User: The target is an ATP-binding protein from the Terrabacteria group, possibly just one domain.

Target sequence: MTTEASRMTRGKGPRVVVVGPCASGKTTLVENLKSVGVDARVSGQEHSAIRNLWQRLEPDVLIALDLDLETLRERRYPTWSAGLYDVQHRRLEEAFEAADVTIDTSETPEEDVLEVALAVIAHYRASSE

Starting nanobody, numbered sequentially: QVQLVESGGGLVQAGGSLRLSCAASGSSIEGNAMGWYRQAPGKERELVAAIYVLDILKYADSVKGRFTISRDNAKNTVYLQMNSLKPEDTAVYYCNFKEINRSGKIYTIDSYWGKGTPVTVSS

Predicted complex (target, then binder):
């Protein structure tokens, strides 16, 4: 085993998986977490009719990001239909139920989203001792 | 109730050093986020340095290598060591405390600010 592999396997804490509808900020949160050494992954659960697809990433910590339709339209998709919004939320139901936290990104600044995510990670690490 | 008291500001010559302190009361800083922001006249408030949850450090590009944020949990105090000061560092410096609370799966952040400590760097 190499020194580099050993350091990576003793790593930065839990496998973090992020779910949420389109435009909820999943990619931004995962990039911010990766920049500070967290093993974080995006799940495409909002695009999957398989309600528990997120489980294939084997999360230790599951973070759900949410937003209202108005904010989704303002951020990225001005013509997003209510029907498409509802379909994505239906696909996300099991993930939202299982999540360790759900963060409403309509009302929560990006910096605070990161701070909550770090707090969830800290609580996981304390519980795993 | 949380209160933050900054100290250590003042007038200093360019190239000099200052150490700012922010003493918190009413809540423990351990396990929470602390930061220093500054606001120069006619400018918007900007982040200078922060200790995020898990002791993750962030610095503004303009202060990297010159400023160091640290904390002493026993004294419930956060510090900003400012070295190689420049006239551009002249501002009012504000301490920020982000208290993170959990109730079940609900996390909330309560943000507290000090009244500020003026720093003037003369050429």
């Amino acid at each position: 085993m190499t020194t580099e592999a050993s350091r990576m396997t003793r790593g930065k804490g839990p496998r973090v998986v992020v779910v949420g509808p389109c435009a909820s900020g999943k990619t931004t949160l995962v990039e911010n977490l990766k920049s500070v050494g967290v093993d974080a992954r995006v799940s495409g659960q909002e695009h999957s009719a398989i309600r528990n697809l997120w489980q294939r990433l084997e999360p230790d910590v599951l973070i759900a990001l949410d937003l209202d339709l108005e904010t989704l339209r303002e951020r990225r998709y001005p013509t997003w239909s209510a029907g498409l919004y509802d379909v994505q939320h239906r696909r996300l139901e099991e993930a939202f139920e299982a999540a360790d936290v759900t963060i409403d990104t309509s009302e929560t600044p990006e910096e605070d989203v990161l701070e909550v995510a770090l707090a969830v990670i800290a609580h996981y690490r304390a519980s795993s001792e | 109730q949380v209160q933050l008291v900054e100290s250590g500001g003042g007038l200093v010559q360019a190239g000099g050093s200052l150490r700012l302190s922010c003493a918190a009361s009413g809540s423990s800083i351990e396990g929470n986020a602390m930061g220093w922001y500054r606001q120069a006249p006619g400018k918007e408030r900007e982040l200078v340095a922060a200790i995020y949850v898990l002791d993750i450090l962030k610095y503004a590009d303009s202060v990297k290598g010159r400023f160091t944020i640290s904390r002493d949990n026993a004294k419930n105090t956060v510090y900003l060591q400012m070295n190689s000061l420049k006239p551009e560092d002249t501002a009012v410096y504000y301490c920020n405390f982000k208290e993170i609370n959990r109730s079940g799966k609900i996390y909330t952040i309560d943000s507290y600010w000090g009244k500020g400590t003026p720093v003037t760097v003369s050429s």

All structures and binding effects here are computed predictions, not measurements.

The first round is A33L, in CDR1, where alanine only grazes target E115. Is binding lower or higher?

Reply: Much lower, by prediction. Leucine packs against E115, but binder K98 loses its salt bridge to target E111. A greasy side chain may suit this charged patch poorly.

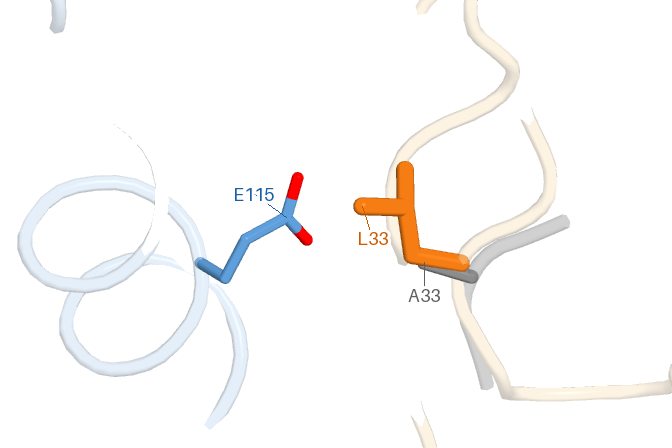
A33L beside target E115, with the old side chain gray, the new one orange and target residues blue. These views use one predicted model apiece and draw its polar contacts as dashes; the text counts only contacts that most of the models share.

User: Next come Y52W, L54Y, K98R and I100P. On the target, Y52 touches E115, L54 touches I121 and A122, K98 pairs with E111 and D112, and I100 meets E115 and A119. How would you categorise this set?

Reply: Strongly affinity-reducing, as predicted. No reliable binding pose emerges, and no single replacement can be blamed.

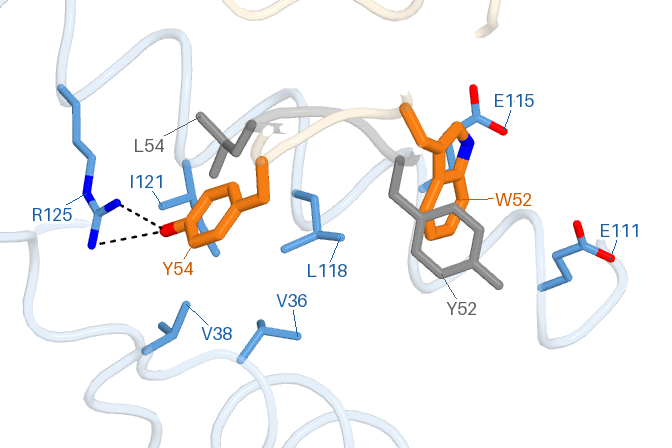
L54Y and Y52W near target E115, L118 and I121.

User: What's the verdict on K98H, replacing the CDR3 lysine that pairs with target E111 and D112?

Reply: Indifferent: no real predicted change. Histidine packs against and hydrogen-bonds to target E115, perhaps offsetting the lost salt bridges. The parent sequence stays.

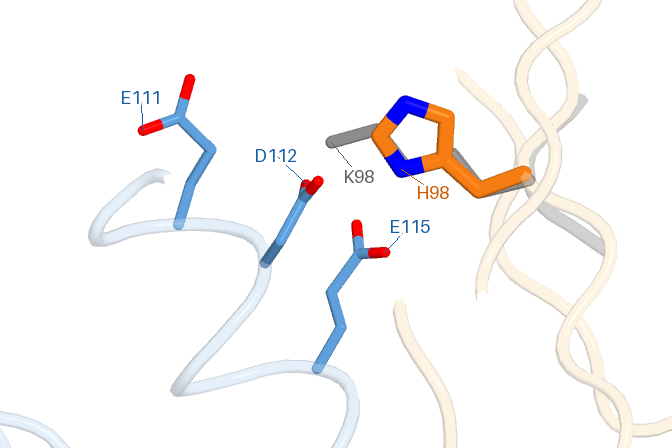
K98H with target E111, D112 and E115.

User: In CDR3, R102 packs and hydrogen-bonds with target H123, while I109 touches target D112 and V116. Does binding fall or rise with R102Y and I109V?

Reply: It is predicted to rise, and this becomes the parent sequence. Y102 spreads over target D100, V101, A119, V120 and H123 and hydrogen-bonds to the D100 backbone, while V109 keeps only D112. Binder Y107 trades target A119 and V120 for I103 and a hydrogen bond to the D104 backbone. The ring's broad coverage may help, though neither replacement is tested alone.

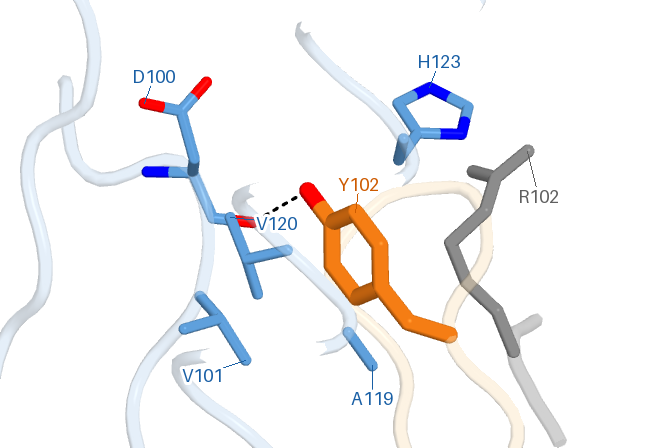
R102Y among target D100, V101, A119, V120 and H123.

User: Categorise V53L, I100G, Y107M and V109R. On the target, V53 contacts E115 and L118, I100 touches E115 and V116, Y107 lies along V101, I103, D104, T108 and V116, and V109 touches D112.

Reply: Sharply affinity-reducing in the model, with no trustworthy pose. Removing the side chain at 100 and the ring at 107 could both cost packing, but their effects are inseparable here.

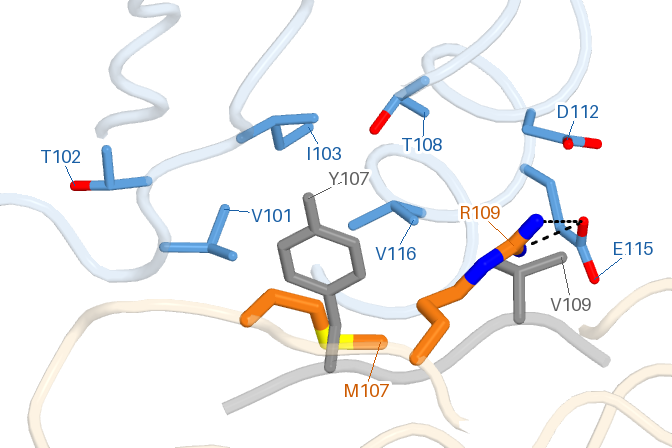
Y107M and V109R near target V101, I103, D112 and V116.

User: What's the verdict on L54F, I56F, Y102L and V109I? L54 touches target L118, I121 and A122, and I56 touches V36 and L118. Y102 spans the target's D100 to H123 patch, and V109 meets its D112.

Reply: Unfavorable: weaker predicted binding. F54 adds target R125 and I109 regains V116, but F56 loses L118 and L102 loses D100 and V101. Binder V53's backbone hydrogen bond to target E115 also disappears. The losses seem to outweigh the gains.

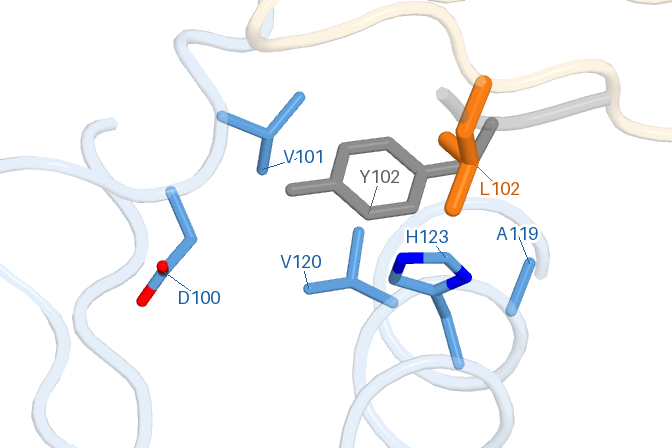
Y102L with target D100, V101, A119, V120 and H123.

User: I56 rests on target V36 and L118, and V109 on D112. Is binding lower or higher after I56L and V109A?

Reply: Lower, the prediction says. L56 keeps both partners, while A109 merely brushes target V116. Binder V53 loses its hydrogen bond and L54 leaves target I121, suggesting that CDR2 sits less well.

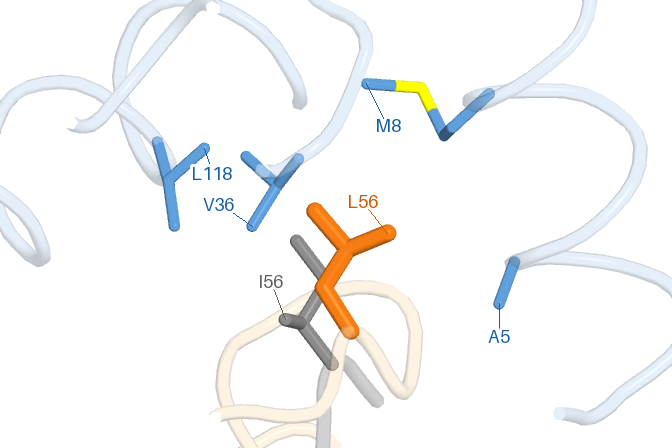
I56L near target V36 and L118.

User: Categorise A33R, Y52V, I100F and Y102I. On the target, A33 grazes E115, Y52 covers L114, E115 and L118, I100 touches E115 and V116, and Y102 spans the D100 to H123 patch.

Reply: Affinity-neutral by prediction, so the parent sequence stays. R33 forms a salt bridge with target E115 and F100 adds D112, while V52 keeps only E115 and I102 only A119 and V120. Gains and losses may cancel. Bulk alone at 33 therefore seems an unlikely explanation for the A33L result.

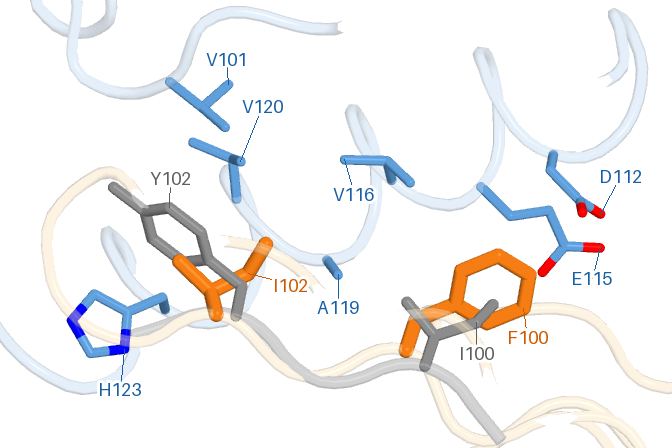
Y102I and I100F near target E115, V116, A119 and V120.

User: What's the verdict on I56T, at the CDR2 contact with target V36 and L118?

Reply: Unfavorable: much weaker predicted binding. Threonine keeps V36 but loses L118, and binder V53's hydrogen bond goes too. A smaller, polar side chain probably covers this hydrophobic spot poorly.

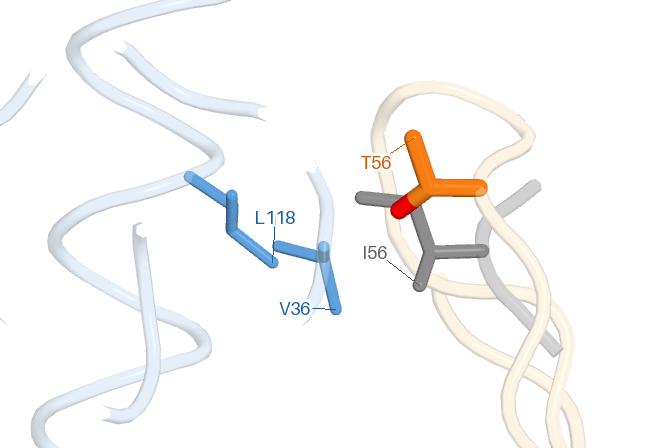
I56T beside target V36 and L118.

User: L54 lies against target L118, I121 and A122. Does L54V lower or raise binding?

Reply: It lowers predicted binding. Valine reaches only A122, binder I56 loses target L118, and V53 loses its hydrogen bond. Valine seems too short to span this helix face.

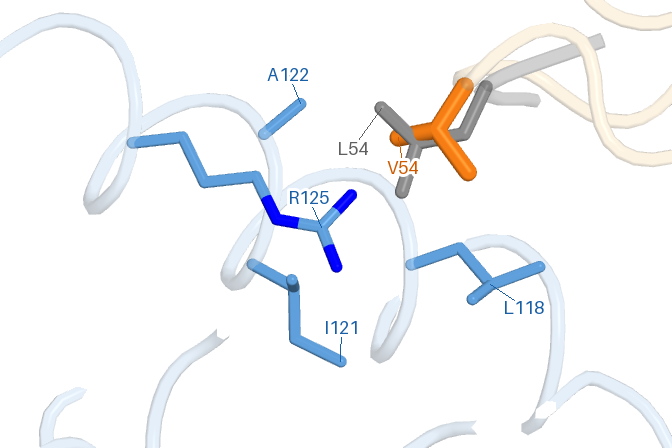
L54V with target L118, I121, A122 and R125.

User: How would you categorise L54Y, replacing that same leucine?

Reply: Affinity-reducing, as computed. Tyrosine also touches only target A122, and binder V109 loses target D112. With smaller and larger residues both faring worse, shape probably matters more than size.

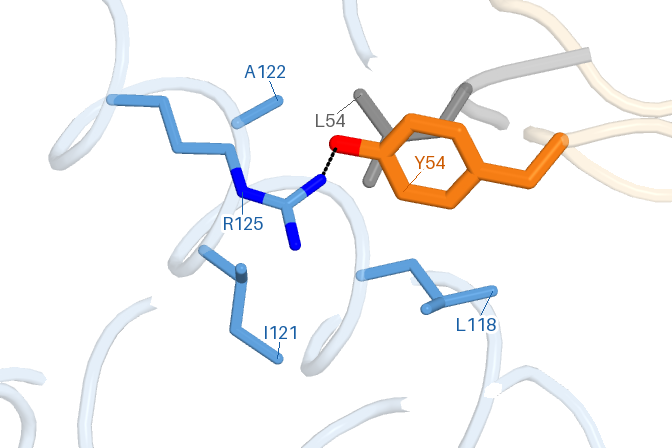
L54Y with target L118, I121, A122 and R125.

User: And the verdict on I100L, where isoleucine packs against target E115 and V116?

Reply: Unfavorable: far weaker in the model. Leucine trades E115 for A119. Binder A33 gains a backbone hydrogen bond to target E115, but V53 and Y102 lose their hydrogen bonds. The different branching may unsettle both CDR2 and CDR3.

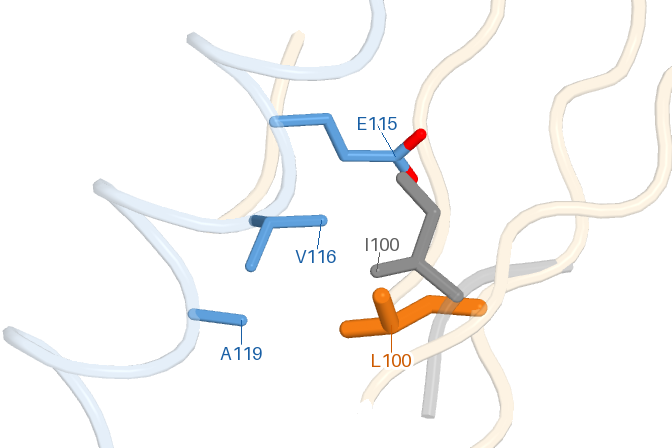
I100L among target E115, V116 and A119.

User: S111, in CDR3, has no steady target contact. Is binding lower or higher after S111D?

Reply: Higher, by prediction, and D111 joins the parent sequence. It has no steady contact either, so the contacts don't explain the gain.

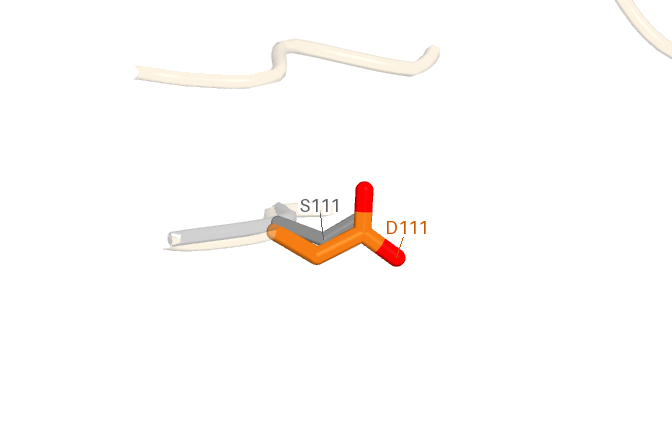
S111D, with no target residue close enough to draw.

User: Categorise Y52R, N101D, Y102R and D110N. Y52 covers target L114, E115 and L118, and Y102 spans the D100 to H123 patch. Binder N101 and D110 make no steady contact.

Reply: Affinity-neutral, as modelled, so none is kept. R52 retains the tyrosine's partners, D101 and N110 make no steady contact, and R102 touches only target H123. Binder Y107 shifts back from target I103 and D104 to A119 and V120, perhaps filling the space Y102 vacates.

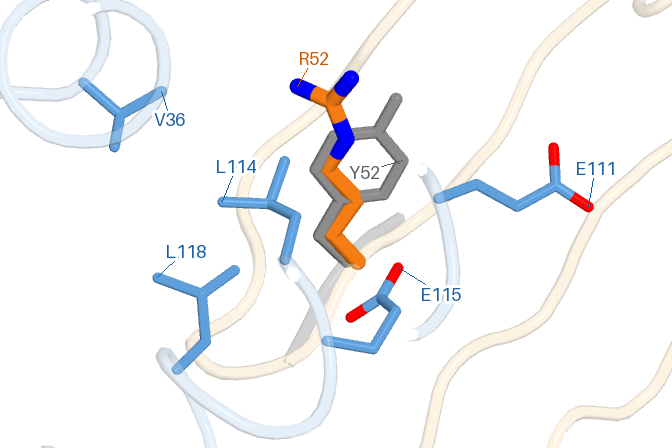
Y52R near target L114, E115 and L118.

User: What's the verdict on V53W, I56W, K98W and Y102M? On the target, V53 contacts E115 and L118, I56 touches V36 and L118, K98 meets E111 and D112, and Y102 spans the D100 to H123 patch.

Reply: Unfavorable: far weaker predicted binding, without a dependable pose. The tryptophans may overcrowd the interface, though no replacement is isolated.

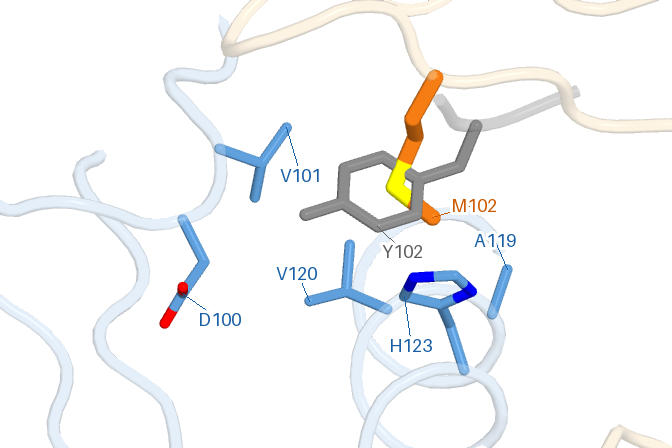
Y102M near target D100, V101, A119, V120 and H123.

User: Y107 packs against target V101, I103 and V116, and hydrogen-bonds to T108 and the D104 backbone. Does Y107Q lower or raise binding?

Reply: It lowers predicted binding greatly, leaving no credible pose. Glutamine can hydrogen-bond, but probably cannot replace the ring's hydrophobic packing.

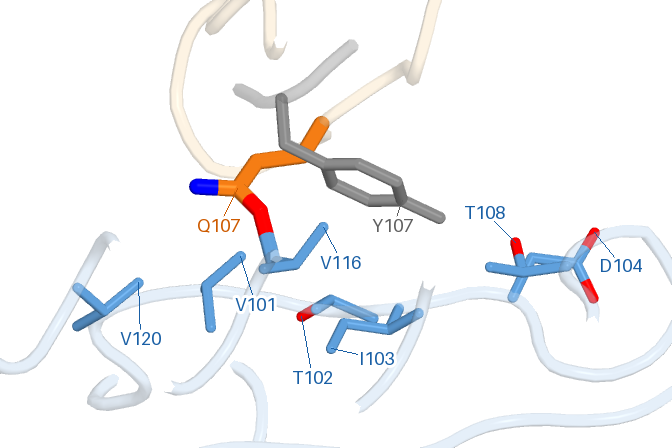
Y107Q near target V101, I103, D104, T108 and V116.

User: Categorise E30S, Y52L, I106L and D110N. Y52 covers target L114, E115 and L118, and the others lack steady contacts.

Reply: Affinity-enhancing, by prediction, and all are carried forward. L52 keeps E115 and L118, while the others still make no steady contact, so the contacts offer no explanation. Removing two negative charges might help against this acidic surface, although the S111D result argues against a simple charge rule.

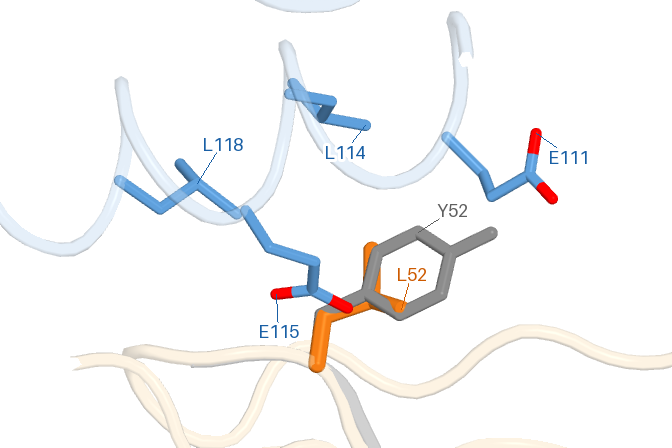
Y52L near target L114, E115 and L118.

User: Which design is best overall, and what does this target want?

Reply: The best carries E30S, Y52L, R102Y, I106L, I109V, D110N and S111D. It is predicted to bind far better than the start, with a confidently modelled interface.

Final sequence: QVQLVESGGGLVQAGGSLRLSCAASGSSISGNAMGWYRQAPGKERELVAAILVLDILKYADSVKGRFTISRDNAKNTVYLQMNSLKPEDTAVYYCNFKEINYSGKLYTVNDYWGKGTPVTVSS

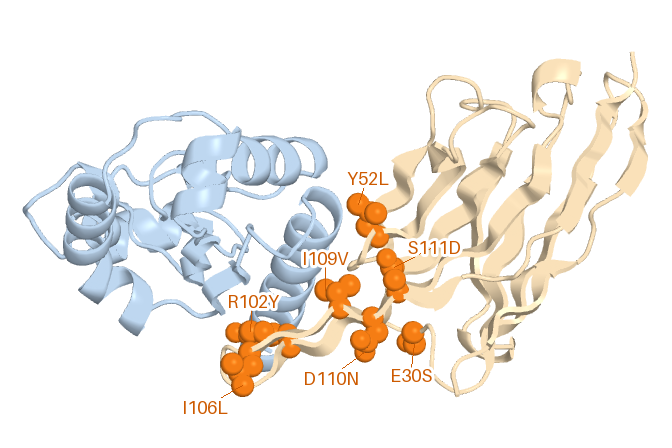
The final complex, with the target pale blue, the binder pale orange and side chains that differ from the start as orange spheres.

The predictions favor aliphatic V53, L54 and I56 in CDR2, set against target L118 and nearby V36, I121 and A122. V53's backbone hydrogen bond to target E115 is lost in several poorer designs.

In CDR3, they favor isoleucine at 100 against target E115 and V116, and tyrosine at 107, combining packing on V101, I103 and V116 with hydrogen bonds. Tyrosine at 102, paired with V109, suits the target's D100 to H123 patch, though other residues there hold level in some combinations. Position 98 takes lysine or histidine facing the target's acidic residues, and 52 tolerates varied side chains. D111 is favored for unclear reasons, despite lying near the like charge of target D112.

The predictions argue against leucine at 33 or 100, valine or tyrosine at 54, threonine at 56, glutamine at 107, and several bulky replacements at once.